# Substitutions in a nanobody designed against an Erwinia DUF3251 protein

The target was a DUF3251 domain-containing protein from Erwinia.

Target sequence: MLKSQIGDMRLSLSHIESEANGTRAILHFRAAGENTLPAFTARIEWGEMDPTTGKPLQADSQSQAISVADSLLPRSEVTVPLRLSNIAPEQLGYLRVHDVVPQTASPPAATP

Starting nanobody, numbered sequentially along the chain: QVQLQESGGGLVQAGGSLRLSCVASGRISGILLAVWFRQAPGKERKFVAAIKGSRTYYAESVKGRFTISRDNAKNTVHLQMNSLKPEDTAVYYCHSQIDYVEPGYWGKGTQVTVSS

In silico complex, binder last:
């Protein structure tokens, strides 16, 4: 369960596959309650897990920003395709989502 | 929303064997990483063994004596402990990461006591 200022969400990661410079995957977001959640931005952090401590290996962690432009309706999901650099699928140990911020509906300044 | 429960601890004589189990319950699609730790009285919690996918990892002090395994159908991780020694006496804790996107969960621990 991801708890955030826009509401609670359930996350999952699927279709984890090797590519030349890392791992591709699909991140799924589902609303946990009955409210529609607004479009949002967030950061993801990923890396290896240290099996001897059960904690992330901080030296290898990386992050990137993501954007979910659609509202998330109850009982539905939205997906974000990911390219996770510098990690093979067998090395991937964790992916955390944080800094969830509602996205104001303004399009990029260069819109027609 | 996930709970881990250890079982299989107890009192055993040196040279004996025990099999610990850690059962995960709740909303679970599988176990990605499972780790056994142990903590002797007055000591820090220490790594014992881990399993991730087909890979296994062991502390040097238990190699050849302990075997970690898992039963994905039952969401259960086992630690087979053979040739037990008094220095293996500790509370054994299960730590399991259920998916990539959540922190791992801890069990409450199970006592293992090895008498000489």
């Amino acid at each position: 369960m991801l708890k955030s200022q826009i509401g609670d969400m359930r996350l999952s990661l699927s279709h984890i596959e090797s590519e030349a410079n890392g791992t591709r995957a699909i991140l799924h977001f589902r609303a946990a309650g009955e409210n529609t959640l607004p479009a949002f931005t967030a950061r993801i952090e990923w890396g290896e897990m240290d099996p001897t401590t059960g904690k992330p290996l901080q030296a290898d962690s990386q992050s990137q920003a993501i954007s979910v432009a659609d509202s998330l309706l109850p009982r539905s999901e939205v997906t974000v395709p990911l390219r996770l650099s510098n990690i093979a699928p067998e090395q991937l140990g964790y992916l955390r989502v944080h800094d969830v911020v509602p996205q104001t509906a303004s399009p990029p300044a260069a819109t027609p | 929303q996930v709970q881990l429960q250890e079982s299989g601890g107890g009192l055993v004589q040196a040279g004996g064997s025990l099999r610990l189990s850690c059962v995960a319950s709740g909303r679970i699609s599988g176990i990605l990483l499972a780790v056994w730790f142990r903590q002797a009285p007055g000591k820090e919690r220490k790594f014992v063994a881990a399993i991730k996918g087909s890979r296994t990892y062991y502390a040097e002090s238990v190699k050849g004596r302990f075997t970690i395994s898992r039963d994905n159908a039952k969401n259960t991780v086992h630690l087979q402990m053979n040739s037990l020694k008094p220095e293996d006496t500790a509370v054994y804790y299960c730590h399991s990461q259920i998916d990539y996107v959540e922190p791992g969960y801890w069990g409450k621990g199970t006592q293992v006591t090895v008498s000489s």

All structures and effects on binding described here were computed predictions, and none was measured.

## P103S

P103S was predicted to weaken binding. In the binder's CDR3, P103 had grazed target R96, whereas serine made no lasting contact. The loop may have lost proline's rigidity and gained nothing in return. The starting design remained the parent sequence.

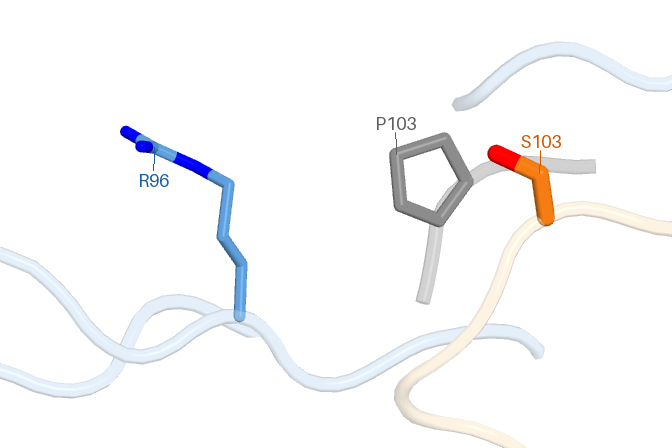
P103S beside target R96, with the old side chain in gray, the new one in orange and the target in blue. Dashes in these pictures mark polar contacts in a single prediction; a bond that most other predictions lack is treated as absent in the text.

## Q97L

Relative to the parent sequence, Q97L greatly weakened the predicted association. In CDR3, Q97 had formed a hydrogen bond to the backbone of target G93, which a leucine side chain cannot do. The variant gave no reliable bound structure, so the importance of that bond could only be inferred. Q97 was retained.

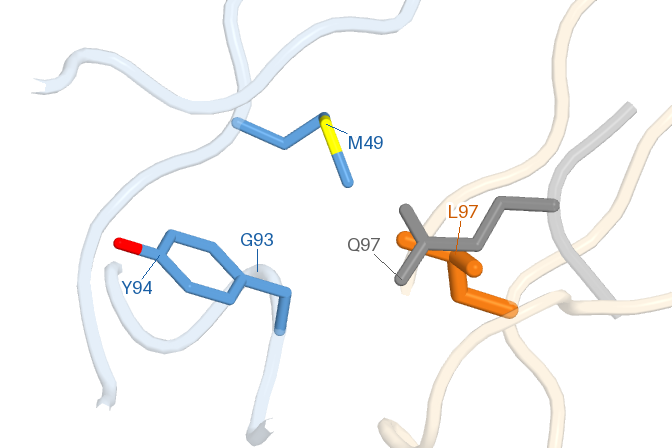
Q97L with target M49, G93 and Y94.

## G53R/E102D

With G53R/E102D applied, predicted binding was enhanced. In CDR2, G53 had made no stable contact, while arginine packed against target E90, an acidic partner suited to its positive charge. In CDR3, E102 had hydrogen-bonded to the backbone of target M1, and the shorter aspartate only brushed target M1 and R96.

Elsewhere, binder R27 no longer lay near the like-charged target R10, binder F47 lost its packing against target P51, and binder K52 lost its bond to the backbone of target E90. The new arginine contact and reduced repulsion may have outweighed the losses, although neither substitution was tested alone. This variant became the parent sequence.

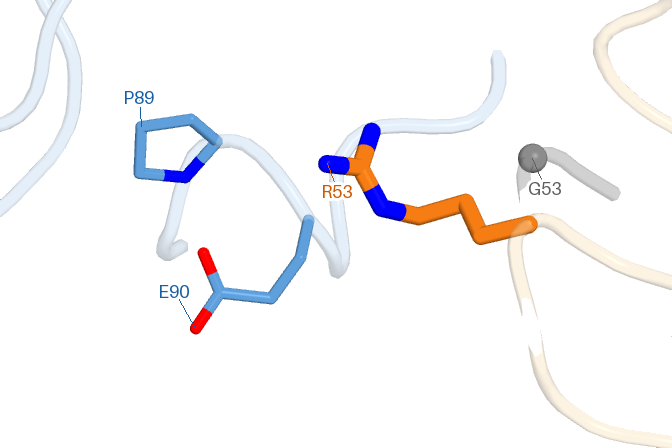
G53R with target P89 and E90.

## R53Y/Y100K

When introduced into this binder, R53Y/Y100K severely impaired predicted binding, and no dependable complex emerged. In CDR3, Y100 had rested against target L13, I16, L92 and G93, while its backbone hydrogen-bonded to target R96 and the backbone of L95. A charged lysine probably suited this nonpolar patch poorly, but R53Y also removed the arginine beside target E90. Neither substitution was kept.

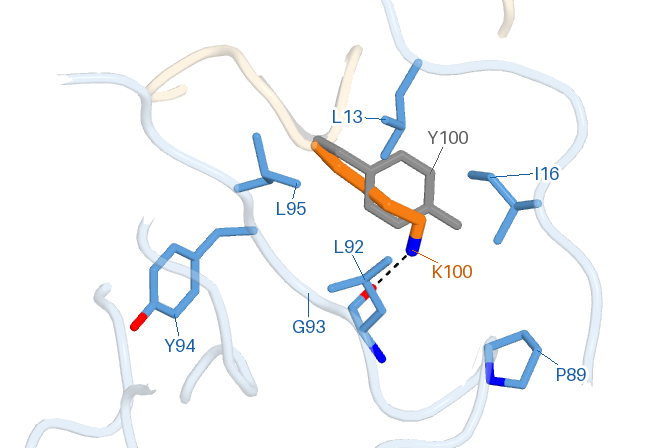
Y100K with surrounding target residues, including L13, I16, L92 and G93.

## Y57F/P103N

The computed effect of Y57F/P103N was to weaken binding. In CDR2, phenylalanine packed against target P51 as Y57 had. Binder N103 gained a hydrogen bond to target R96, and binder K52 gained one to the backbone of target Q91. These contacts did not explain the decline, which may have reflected loss of the tyrosine hydroxyl or of proline's constraint on the loop. The parent sequence was unchanged.

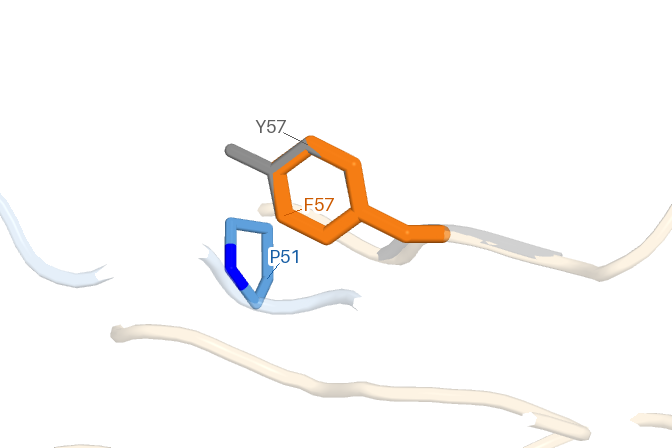
Y57F beside target P51.

## Y100Q

Compared with the parent sequence, Y100Q sharply weakened the modelled association. Glutamine lay against target L13, L92, G93 and Y94, preserved the backbone pairing with L95 and added a hydrogen bond to the backbone of L92. Binder V101 also gained packing against target L95. However, position 100 lost its contact with target I16 and its bond to R96. A flexible polar side chain apparently could not replace the aromatic ring on this patch, and Y100 was retained.

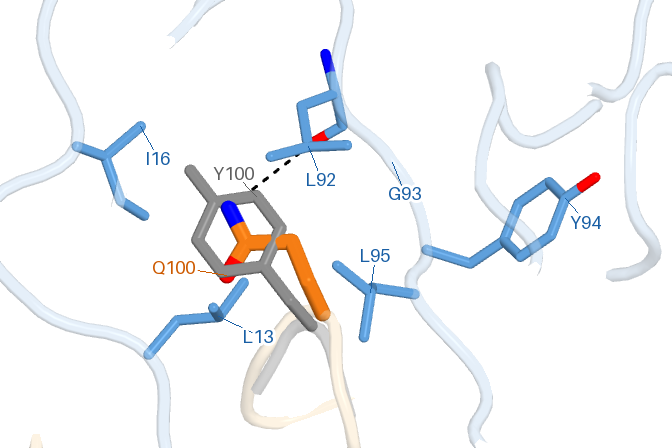
Y100Q with target L13, I16 and L92 through L95.

## L33I/Y57A

With L33I/Y57A in place, expected binding was greatly reduced, and the binder could not be placed reliably. L33 in CDR1 had packed against target M49 and P51, and binder Y57 also against P51. Branching closer to the backbone at one position and removing the ring at the other may have disrupted the enclosure of this proline. Their effects could not be separated, and both were discarded.

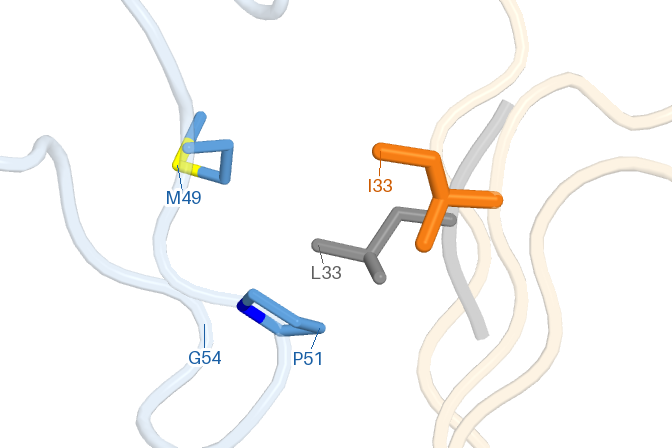
L33I with target M49, P51 and G54.

## A34S

Introducing A34S had essentially no effect on predicted binding. Neither alanine nor serine at this CDR1 position made a persistent target contact, consistent with a small change away from the interface. A34 stayed in the parent sequence.

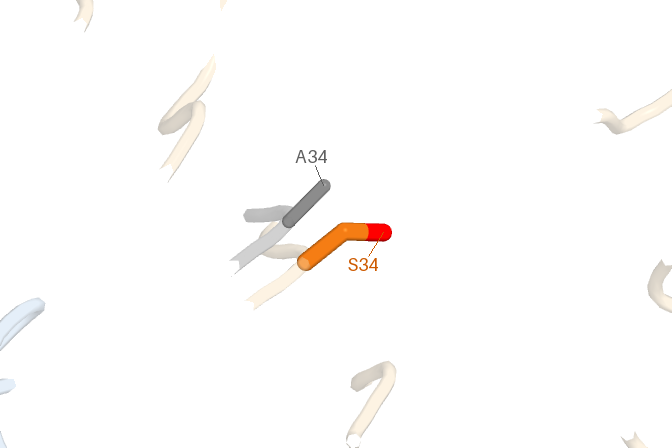
A34S, with no target residue near enough to be drawn.

## A50F

A50F was predicted to weaken binding severely. The methyl group of A50 in CDR2 had sat against target P51, alongside binder L33 and Y57. The variant yielded no trustworthy complex, plausibly because a phenyl ring crowded the space that the proline occupied. It was not carried forward.

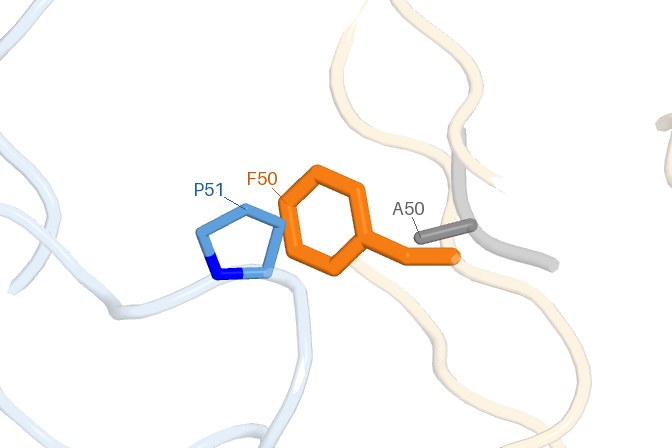
A50F beside target P51.

## L33Y

Relative to the parent sequence, L33Y greatly weakened the computed association. Tyrosine preserved leucine's packing against target M49 and P51, reached G54, and hydrogen-bonded to the backbone of D50 and P51. Binder K52 also gained a bond to the backbone of target Q91, but binder Q97 lost its bond to target G93.

The larger ring may have shifted the interface at the expense of that bond, an interpretation consistent with Q97L. Added local contacts were thus a poor guide to the interface as a whole. L33 was retained.

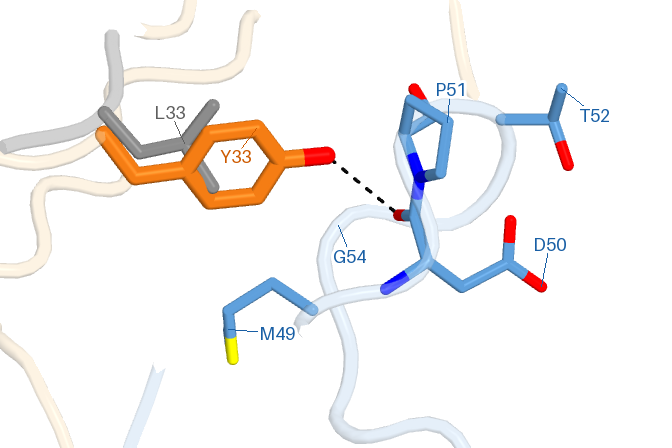
L33Y with target M49, D50, P51, T52 and G54.

## I28V/P103D

With I28V/P103D applied, modelled binding was enhanced. Position 28 in CDR1 made no stable contact before or after the change, whereas binder D103 replaced proline's glancing contact with a salt bridge to target R96. Charge pairing was the likeliest explanation, since the variants with neutral serine or asparagine here had fared worse, although a contribution from I28V was not excluded. Both substitutions entered the parent sequence.

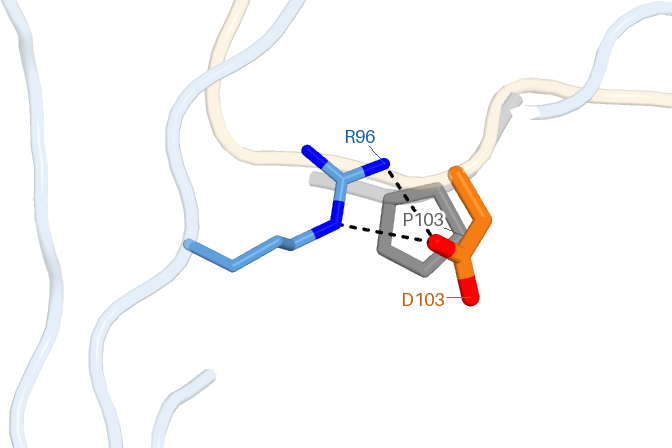
P103D beside target R96.

## R53G/V101L

When introduced together, R53G/V101L left predicted binding about the same. Glycine gave up the packing against target E90, while leucine in CDR3 extended valine's contact with target L11 to S12 and L95. Binder F37 gained packing against target T52, and binder K52 exchanged its bond to the backbone of target M49 for bonds to those of E90 and Q91. Gains and losses may have cancelled, or both substitutions may have mattered little. Neither was adopted.

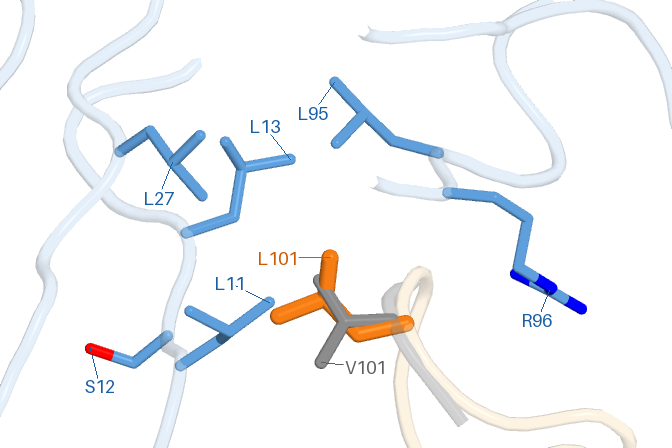
V101L with nearby target residues, including L11, S12 and L95.

## R53K/Y100F

The predicted effect of R53K/Y100F was a large loss of binding, with no reliable bound arrangement. Lysine preserved the charge that had faced target E90, and phenylalanine the ring that had lain against target L13, I16, L92 and G93, so the earlier contacts did not readily explain the result. Because R53 had been removed without net cost in the preceding variant, loss of the tyrosine hydroxyl was the more likely cause, though it was not isolated. The parent sequence was kept.

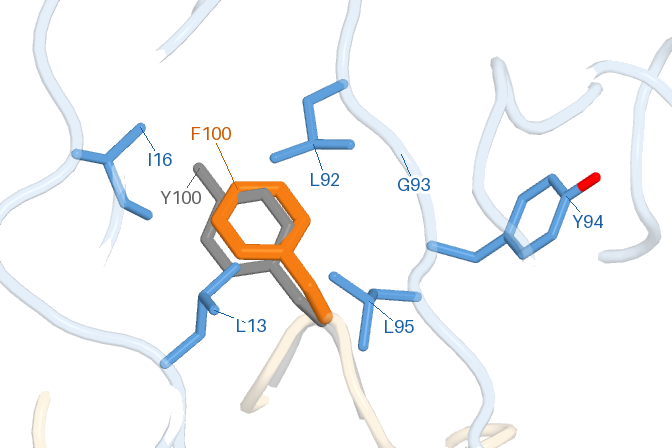
Y100F with target L13, I16 and L92 through L95.

## Y100E

Against the parent sequence, Y100E greatly weakened the expected association, and no credible complex was obtained. Glutamate would have put a negative charge where tyrosine had covered target L13, I16 and L92. Lost ring packing and the cost of stripping water from a carboxylate were probable causes. Y100 was again retained.

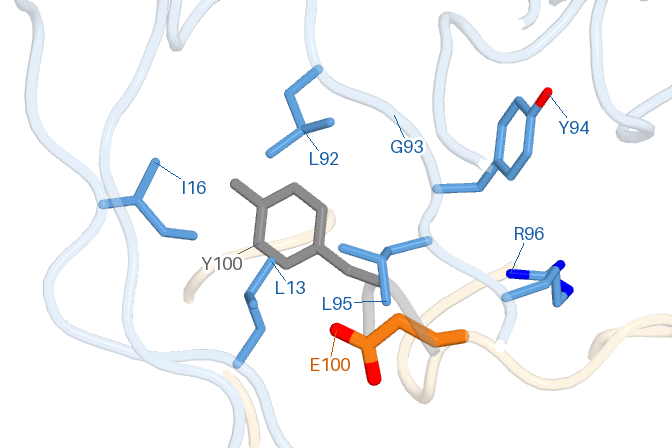
Y100E laid onto the earlier design's pose, with target L13, I16 and L92 through R96.

## G104P

With G104P in place, predicted binding was enhanced. G104 in CDR3 had made no lasting contact, whereas proline packed against target M49. Its nonpolar ring suited the methionine side chain and may also have stiffened the loop beside binder D103. As the only change, G104P accounted for the gain, and it joined the parent sequence.

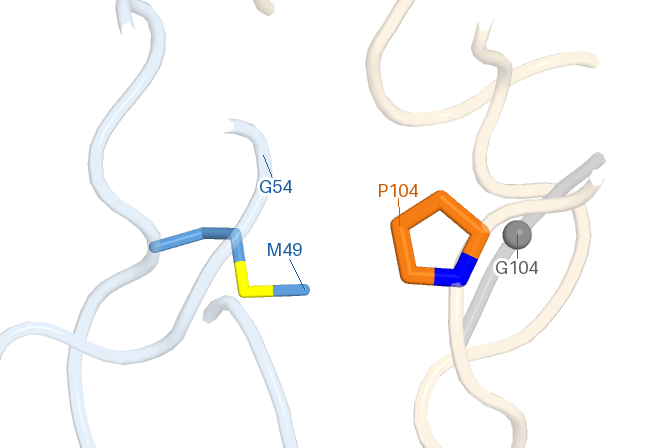
G104P with target M49 and G54.

## K52L/D102W

Introducing K52L/D102W severely impaired modelled binding. In CDR2, K52 had hydrogen-bonded to the backbone of target M49, a residue that leucine merely grazed. Binder D102 had only brushed target M1 and R96, while tryptophan packed against target M49, K55, P56, Y94 and R96 and paired its backbone with that of L95.

The surrounding contacts also changed. Binder H95 bonded to the backbone of target G54, and binder D99 packed against target S12. Binder Y100 lost its contacts with target G93 and R96, and binder D103 traded its salt bridge for a bond to the backbone of target M1. The bulky indole may have displaced CDR3 from more valuable interactions, although K52L could have contributed. Both substitutions were discarded.

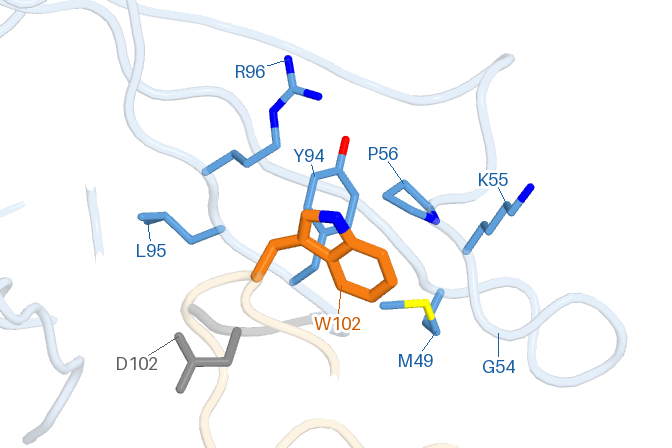
D102W with nearby target residues, including M49, K55, P56, Y94 and R96.

## A50I/V101E

A50I/V101E was predicted to weaken binding greatly, leaving the binder without a well-defined placement. Binder A50 had packed against target P51, and binder V101 against target L11. Isoleucine may have crowded the proline, as suspected for A50F, while glutamate would have brought charge to a hydrophobic contact. Either could have been responsible, and neither was kept.

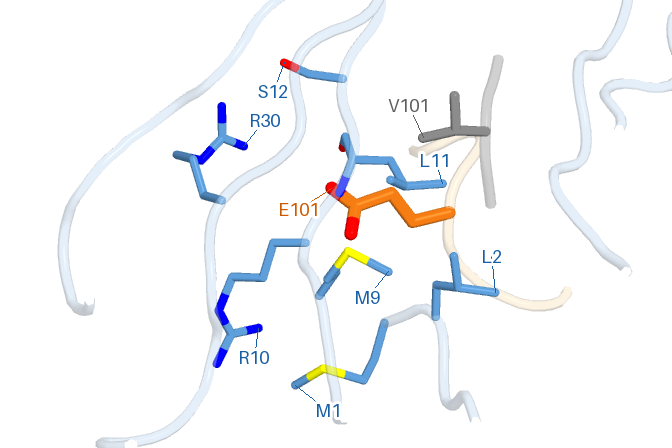
V101E laid onto the earlier design's pose, with target residues including M1, R10, L11 and S12.

## Final design and target preferences

The best design carried I28V/G53R/E102D/P103D/G104P. It was predicted to bind far better than the starting nanobody, and its interface was modelled with confidence.

Final sequence: QVQLQESGGGLVQAGGSLRLSCVASGRVSGILLAVWFRQAPGKERKFVAAIKRSRTYYAESVKGRFTISRDNAKNTVHLQMNSLKPEDTAVYYCHSQIDYVDDPYWGKGTQVTVSS

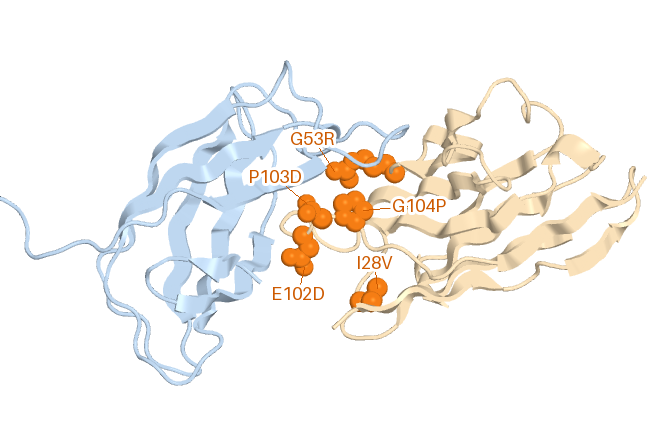
The final complex, with the target in pale blue, the binder in pale orange and side chains that differ from the start as orange spheres.

In CDR3, the predictions favored tyrosine at position 100, covering target L13, I16, L92 and G93 while its backbone bonded to L95 and R96. Around it, they favored glutamine at 97 to bond with the backbone of target G93, an aliphatic residue at 101 against target L11, aspartate at 103 to pair with target R96, and proline at 104 against target M49.

The target loop from M49 to T53 was best matched by closely fitted, largely nonpolar side chains. Binder L33, the small A50 and the aromatic Y57 surrounded target P51, while framework residues F47 and F37 met target T52 and T53, respectively. Binder K52 bonded to the backbone of target M49. In the final model, binder R53 packed against target E90 and bonded to the backbone of P89, E90 and L92, although a variant that lacked it and carried V101L had fared about as well as its parent sequence.

The predictions disfavored every variant that replaced binder Y100, as well as leucine at 97 and added bulk at 33 or 50. Glutamate at 101 and tryptophan at 102 were also suspect, though tested only alongside other substitutions. Variants that gained contacts while losing the Q97 hydrogen bond, the Y100 packing or the D103 salt bridge were all predicted to bind far more weakly.